The target is a DUF1904 domain-containing protein.

Target sequence: MPQIKIRGINENDICKISEKMINDLVEAVKCPRDYFEIECIKSVAIRDGKIADVYPFVEVAWFDRGQEVQDIVARIITDSIRNNLDVESMDLAFTVFEKEKYYENGEHF

Starting nanobody sequence: QVQLVETGGGLVQAGGSLRLSCAASGRTSRILAMAWFRQAPGTEREFVALIKWGGDTNYADSVKGRFVISRDNDKNMAYLQMNSLKSEDTAIYYCGADMIGSGDDLVTEKAYAYWGQGTQVTVSS

The predicted pose of the binder on its target:
């Protein structure tokens, strides 16, 4: 199950773009609409002993679908954020689950 | 949890047809691919057909042109229309569901997280 975790971007801004972003993801991946989950993570950056701005960062935690699909998903999310919000730069990374380490109601795959 | 229940198996003469159904219940909104596999006595479970959420299908060479897989996403059902049945189609047919894109090839049983109990298909001459 893809988990899209977003840091450093205001949740109201993500709400504005999320419907279209999910539509584009669903069309590209051919999956049910509620397959992707989006979460905005409230966080505080610490730099040299001081509170600093959080650099925009997106983590996609999922099961591996191959490099080609991964590149498409990364492009859709990045373009949705940068093209529709005033976000000059951001990082995006994937975290890949292993079946035997992922549990649903106490049972792994 | 997802539960899968197969129905529609039975005894049929060679050249005949059967339609298998697989009903999914539980957390079904996240099923991406559904597949049919079969197992004859003394053999390993072999791939028959699969269908993805978006409607794309794939078939084993041995059934291509004779079997048609379909699904109804609203009812959480998958179907296998088996035509021109042969004695070598005799097997227990199992329905599988892929709730995760594991990277495994969808023609292998490892790609499917949930399985039904199976339904017997027997083709007599």
């Amino acid at each position: 199950m893809p988990q899209i975790k977003i840091r450093g971007i205001n949740e109201n801004d993500i709400c504005k773009i999320s419907e279209k972003m999910i539509n584009d993801l669903v069309e590209a991946v051919k999956c049910p609409r509620d397959y992707f989950e989006i979460e905005c993570i409230k966080s505080v950056a610490i730099r040299d002993g001081k509170i600093a701005d959080v650099y925009p960062f997106v983590e996609v935690a999922w099961f591996d679908r191959g490099q080609e699909v991964q590149d498409i998903v990364a492009r859709i999310i990045t373009d949705s954020i940068r093209n529709n919000l005033d976000v000059e730069s951001m990082d995006l990374a994937f975290t890949v689950f292993e079946k035997e380490k992922y549990y649903e109601n106490g049972e792994h795959f | 949890q997802v539960q899968l229940v197969e129905t529609g198996g039975g005894l049929v003469q060679a050249g005949g047809s059967l339609r298998l159904s697989c009903a999914a219940s539980g957390r079904t909104s996240r099923i991406l691919a559904m597949a049919w596999f079969r197992q004859a006595p003394g053999t390993e479970r072999e791939f028959v057909a699969l269908i993805k959420w978006g409607g794309d299908t794939n078939y084993a060479d041995s059934v291509k042109g004779r079997f048609v897989i379909s699904r109804d996403n609203d009812k959480n059902m998958a179907y296998l229309q088996m035509n021109s049945l042969k004695s070598e189609d005799t097997a227990i047919y199992y329905c599988g569901a892929d709730m995760i894109g594991s990277g495994d090839d969808l023609v292998t049983e490892k790609a499917y997280a949930y399985w039904g109990q199976g339904t017997q298909v027997t083709v007599s001459s």

All structures here are predicted, and every binding outcome is computed from them rather than measured.

## Variant 1: W53K and G101I

Swapping W53K in CDR2 and G101I in CDR3 yields a binder predicted to grip the target less firmly than the starting design. Neither molecule settles into a reliable position on the target, so contacts cannot explain the difference. The starting design remains the best so far.

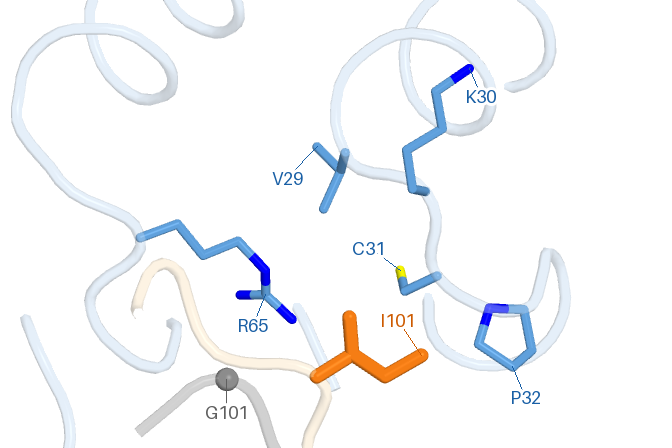
G101I is shown with target residues V29, K30, C31, P32 and R65, with the old side chain gray, the new one orange and the target's residues blue. Each close-up shows one of several predicted models, with close polar atoms joined by dashes; the description keeps to bonds found in a majority of the models.

## Variant 2: S29W and R30L

In the presence of S29W and R30L, both in CDR1, predicted binding appears enhanced. Where the starting design has no dependable placement, this variant rests W29 against target D34 and L30 against target M1 and Y35.

Replacing a small polar residue and a charged one with hydrophobic side chains plausibly gives the loop a surface to bury, and leucine suits methionine and tyrosine neighbors. Neither swap can be credited alone, and both are carried forward.

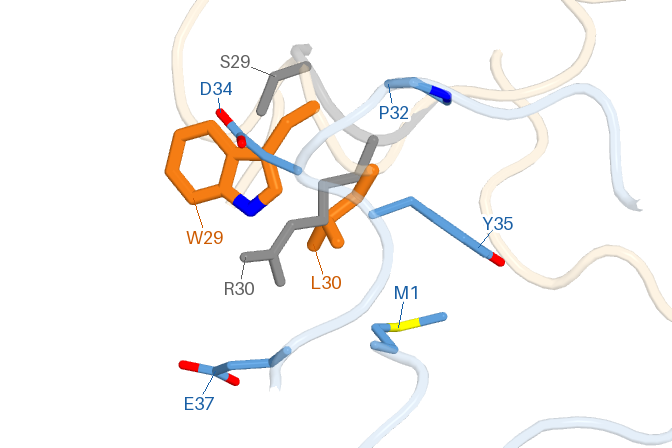
S29W and R30L are shown with target residues M1, P32, D34, Y35 and E37.

## Variant 3: I100L and G103D

With the CDR3 swaps I100L and G103D, predicted recognition of the target is far poorer than in the best design so far. Beforehand, binder I100 lies against target F63, K99 and F109, while G103 grazes target D64. Afterward, the binder cannot be placed reliably.

Leucine branches farther from the backbone than isoleucine and may fit differently, while aspartate may be repelled by target D64. Either could be responsible, and neither is kept.

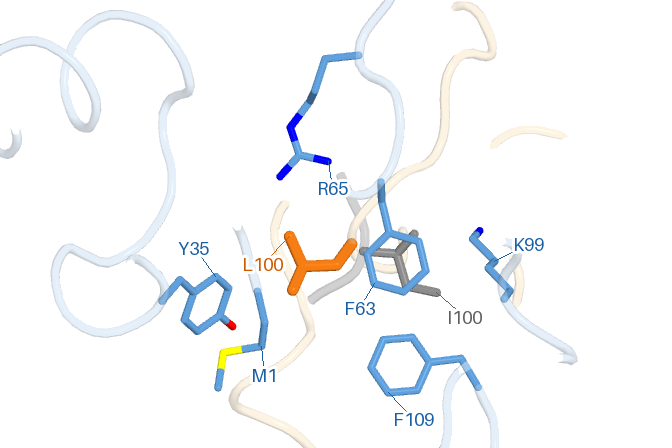
I100L is shown with target residues including Y35, F63, K99 and F109.

## Variant 4: D104Y

As a result of D104Y in CDR3, much predicted affinity is lost. Binder D104 forms a salt bridge with target K99, whereas the tyrosine variant has no well-defined binding mode. This single swap suggests that the charge pair matters, although the ring's bulk may also interfere. D104 stays.

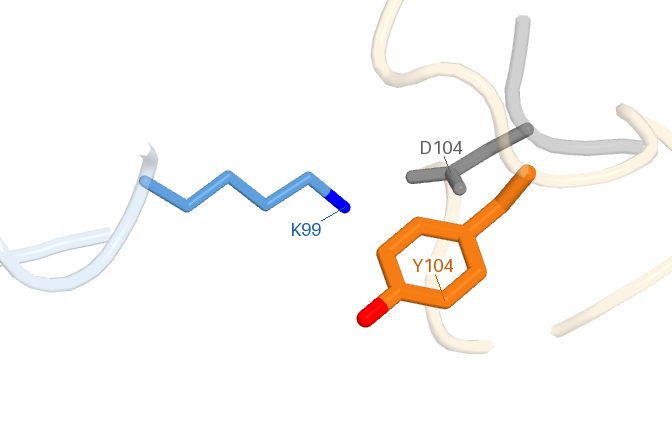
D104Y, laid onto the earlier design's pose, is shown with target K99.

## Variant 5: R27L and G103Y

Combining R27L in CDR1 with G103Y in CDR3 gives a binder expected to hold the target far less firmly than the best design so far. Binder R27 pairs with target E104 in a salt bridge, and G103 only brushes target D64. The variant's placement is uncertain. Leucine cannot replace the charge, a likely cost, but the tyrosine's share is unknown. Both swaps are dropped.

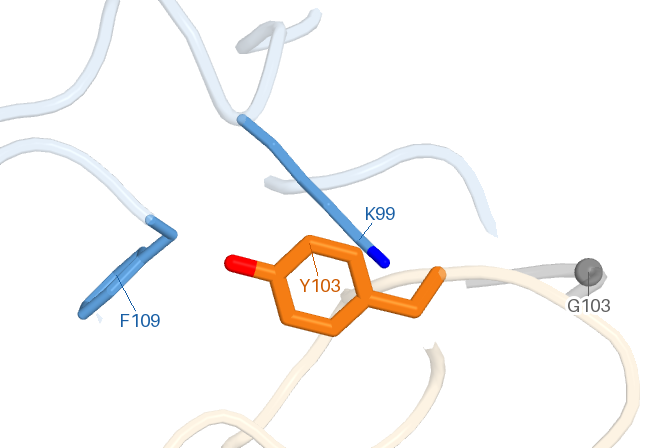
G103Y, laid onto the earlier design's pose, is shown with target K99 and F109.

## Variant 6: G101A and Y114L

With G101A and Y114L in CDR3, modelled binding appears greatly diminished. Binder G101 lightly touches target D64 and R65, and Y114 forms a hydrogen bond to target E104. No convincing complex emerges after the swaps.

A leucine side chain cannot donate that bond, and alanine may restrict a backbone shape that glycine allows. The best design so far is unchanged.

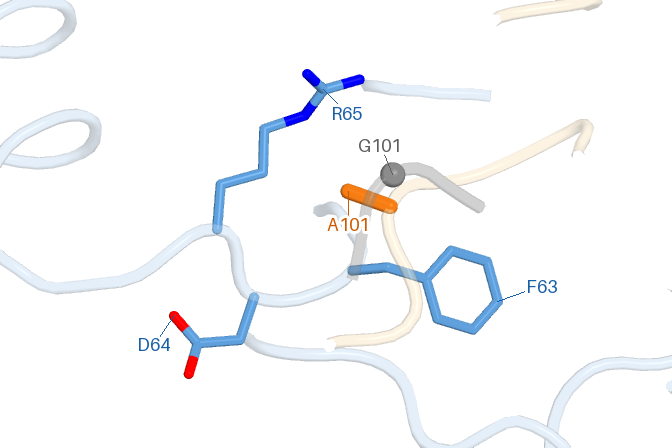
G101A, overlaid on the earlier design's pose, is shown with target F63, D64 and R65.

## Variant 7: L30D and W53K

In the variant carrying L30D and W53K, predicted recognition is much poorer than in the best design so far. Binder L30 contacts target M1 and Y35, while W53 covers target K30, C31 and P32 and hydrogen bonds to the backbone of that cysteine.

The variant has no stable placement. Both swaps put charges where large hydrophobic groups sit, and burying an unpaired charge is generally costly, which may explain the result. Neither is retained.

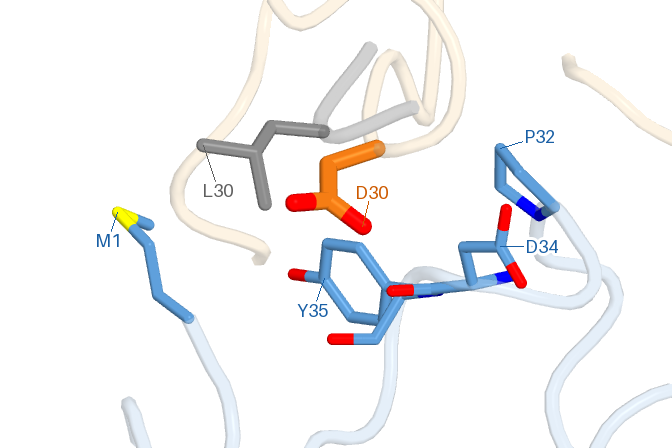
L30D, overlaid on the earlier design's pose, is shown with target M1, P32, D34 and Y35.

## Variant 8: S102P and K110N

The CDR3 swaps S102P and K110N bring a large loss of predicted affinity. Binder S102 makes only glancing contact with target D64, and K110 has a backbone hydrogen bond with target K99. These contacts do not readily explain why the variant can no longer be positioned with confidence, though proline might distort the loop. Both swaps are set aside.

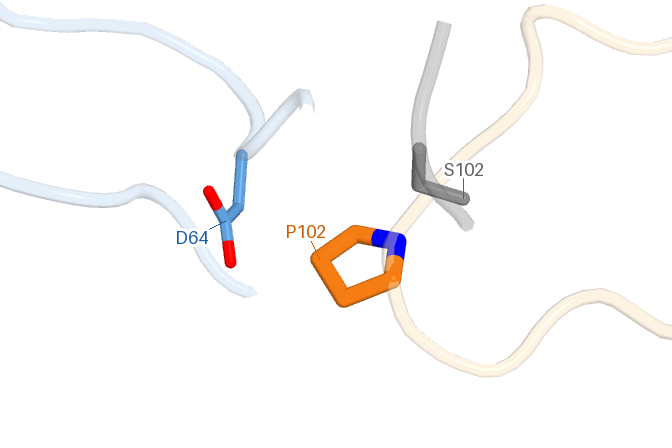
S102P is shown with target D64.

## Variant 9: I31M and W53I

I31M in CDR1 and W53I in CDR2 yield a binder predicted to grip much less firmly than the best design so far. Binder I31 just reaches target P32, whereas W53 spans target K30 through P32. The variant lacks a reliable pose.

Isoleucine is hydrophobic but has neither tryptophan's broad ring nor its side-chain hydrogen bond donor. That seems the likelier cause, although I31M cannot be excluded. Neither swap is kept.

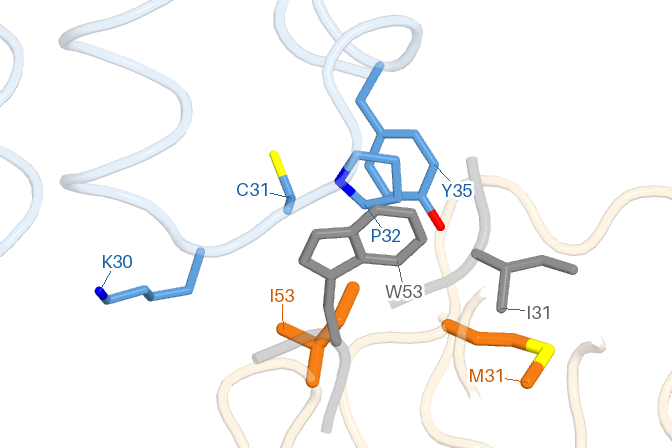
W53I and I31M are shown with target K30, C31, P32 and Y35.

## Variant 10: A113M

In the presence of A113M in CDR3, computed binding appears enhanced. The alanine makes no consistent contact, but the longer methionine reaches target F109. Its flexible, sulfur-containing chain is well suited to an aromatic ring.

Other contacts shift too. Binder I100 gains a backbone hydrogen bond with target Y35, G101 gains one with target R65, and binder M99 gives up its contact with target F109. The benefit may therefore come from both direct packing and a resettled loop. A113M joins the best design so far.

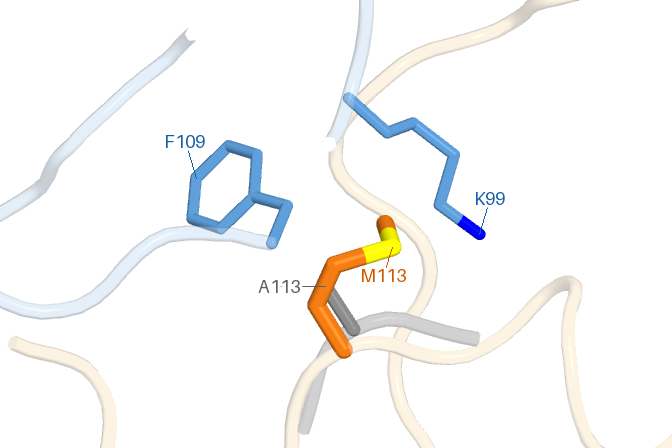
A113M is shown with target K99 and F109.

## Variant 11: L30A and Y114F

With L30A and Y114F, predicted recognition falls far below that of the best design so far. Binder L30 contacts both M1 and Y35 of the target, while the shorter A30 reaches only M1. Binder F114 lacks tyrosine's hydroxyl, and the hydrogen bond to target E104 gives way to a faint touch.

The binder still docks, but each swap removes an interaction, and their separate costs are unknown. Both are discarded.

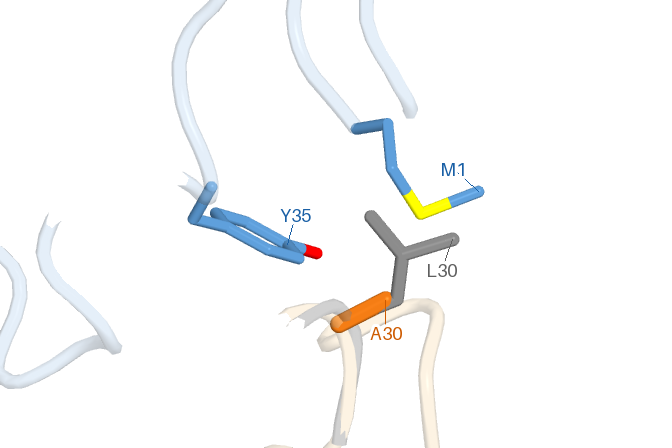
L30A is shown with target M1 and Y35.

## Variant 12: R27L and L30K

As a result of R27L and L30K in CDR1, predicted affinity drops sharply, and no trustworthy pose remains. The first swap removes the arginine that pairs with target E104. The second puts a charge where leucine meets target M1 and Y35.

The loop's net charge is unchanged, which suggests that the location of a charge matters here. The binder keeps R27 and L30.

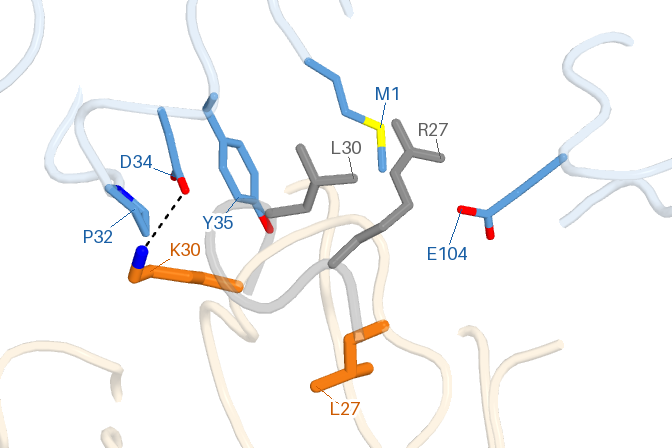
L30K and R27L are shown with target M1, P32, D34, Y35 and E104.

## Variant 13: L32F and I100V

L32F in CDR1 and I100V in CDR3 give a binder expected to grip less firmly than the best design so far. Binder L32 touches target C31 and Y35, but F32 retains only C31. V100 preserves isoleucine's packing against target F63, K99 and F109 and its backbone hydrogen bond with target R65, yet loses the one with Y35.

Binder L30 gains contact with target D34 and a backbone hydrogen bond with target Y35, and M113 now meets target K99. These additions apparently fail to compensate, and neither swap is carried forward.

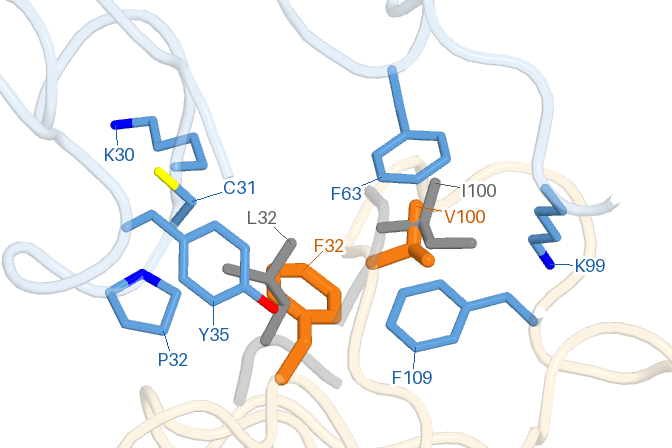
I100V and L32F are shown with target residues including C31, Y35, F63, K99 and F109.

## Variant 14: W53L

With W53L alone, modelled binding appears greatly diminished. Tryptophan lies across target K30, C31 and P32, whereas the leucine variant finds no clear binding position. This isolates binder position 53 and suggests that hydrophobicity is insufficient without the ring's wide, flat surface. The reading also fits the earlier variants containing lysine or isoleucine here. W53 stays.

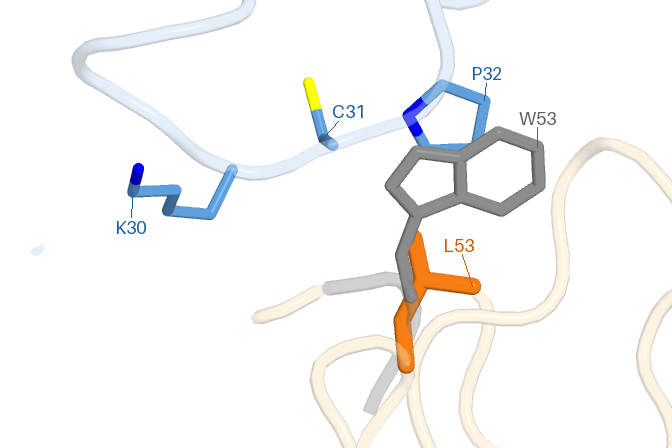
W53L is shown with target K30, C31 and P32.

## Variant 15: M99A and I100T

In the variant with M99A and I100T in CDR3, predicted recognition is improved over the best design so far. Both positions keep their contacts. Binder A99 has a backbone hydrogen bond with target Y35, and T100 has backbone hydrogen bonds with target Y35 and R65 while nestling against F63, K99 and F109. Elsewhere, binder Y114 gains packing against target E104, and G101 loses its bond with target R65.

The contacts do not clearly explain the gain. Binder M99 may have become dispensable after losing contact with target F109, and threonine preserves isoleucine's branching at the beta carbon. Both swaps are carried forward.

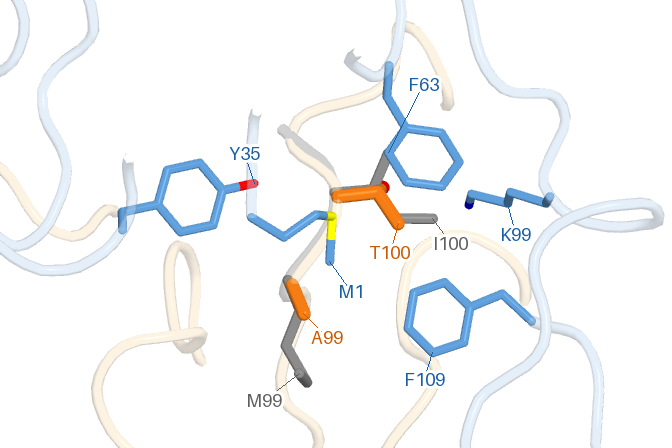
I100T and M99A are shown with target M1, Y35, F63, K99 and F109.

## Variant 16: L30S and Y114D

L30S and Y114D together cost much predicted affinity and leave the binder's placement unresolved. Serine offers little of the nonpolar surface that L30 presents to target M1 and Y35. Aspartate replaces a tyrosine that both hydrogen bonds to and leans on target E104, and may repel that glutamate. Either could account for the loss, and neither is kept.

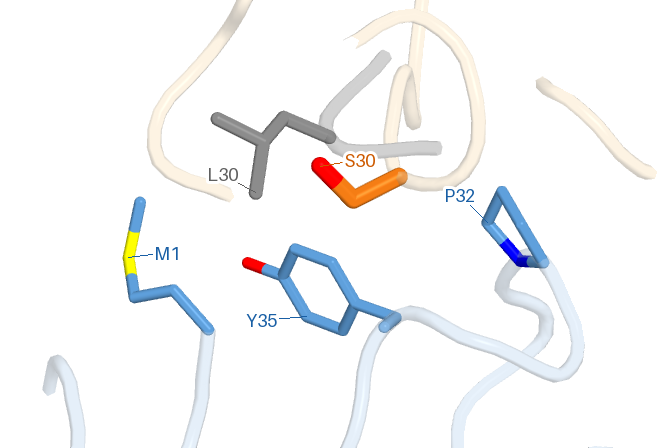
L30S, laid onto the earlier design's pose, is shown with target M1, P32 and Y35.

## Variant 17: T28I and G103L

T28I in CDR1 and G103L in CDR3 yield a binder predicted to grip about as firmly as the best design so far. Binder T28 has no lasting contact, while I28 skims target P32. Where G103 scarcely meets target D64, L103 lies against D64 and R65 and forms a backbone-to-backbone hydrogen bond with D64.

Position 103 can evidently accommodate a larger residue, but added contacts need not improve a design. Neither swap is adopted.

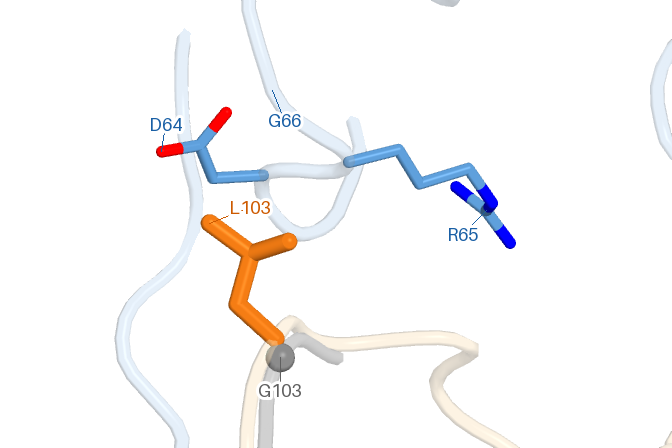
G103L is shown with target D64, R65 and G66.

## The resulting design

Variant 15 is the best overall, carrying S29W, R30L, M99A, I100T and A113M. Its predicted binding is far better than that of the starting design, and its interface is modelled with moderate confidence.

Final sequence: QVQLVETGGGLVQAGGSLRLSCAASGRTWLILAMAWFRQAPGTEREFVALIKWGGDTNYADSVKGRFVISRDNDKNMAYLQMNSLKSEDTAIYYCGADATGSGDDLVTEKAYMYWGQGTQVTVSS

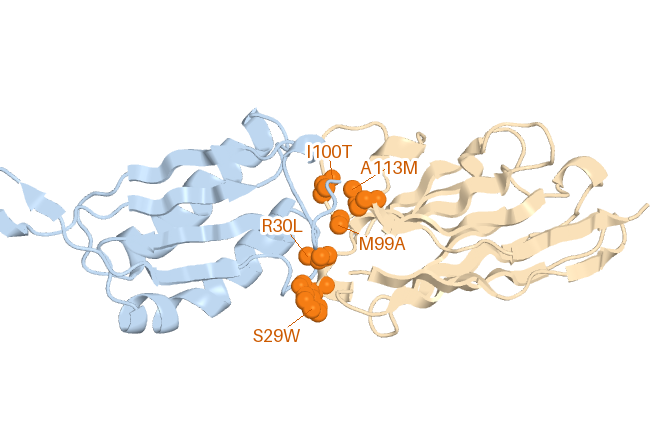
The final complex is shown with the target pale blue, the binder pale orange and the side chains that differ from the start as orange spheres.

## What this target wants from a binder

The predictions favor hydrophobic coverage of the target loop from K30 to Y35. Binder W29 meets target D34, L30 meets M1 and Y35, L32 meets C31 and Y35, and the broad ring of W53 covers K30 through P32. In CDR3, they favor small A99 together with beta-branched T100, both making backbone hydrogen bonds with target Y35. T100 also bonds with target R65 and sits against F63, K99 and F109, while the long, flexible M113 reaches target F109.

The favored polar contacts pair acidic binder D104 with target K99, which also has a backbone hydrogen bond with binder K110. Target E104 receives the positive charge of binder R27, a hydrogen bond from Y114 and packing from framework Q1.

Single swaps argue most directly against replacing binder W53 with a smaller aliphatic residue or D104 with a neutral aromatic one. Paired swaps suggest avoiding small or charged residues at binder position 30, loss of the charge at 27, and loss of tyrosine at 114. Extra contacts from positions 28 and 103 bring no clear predicted benefit.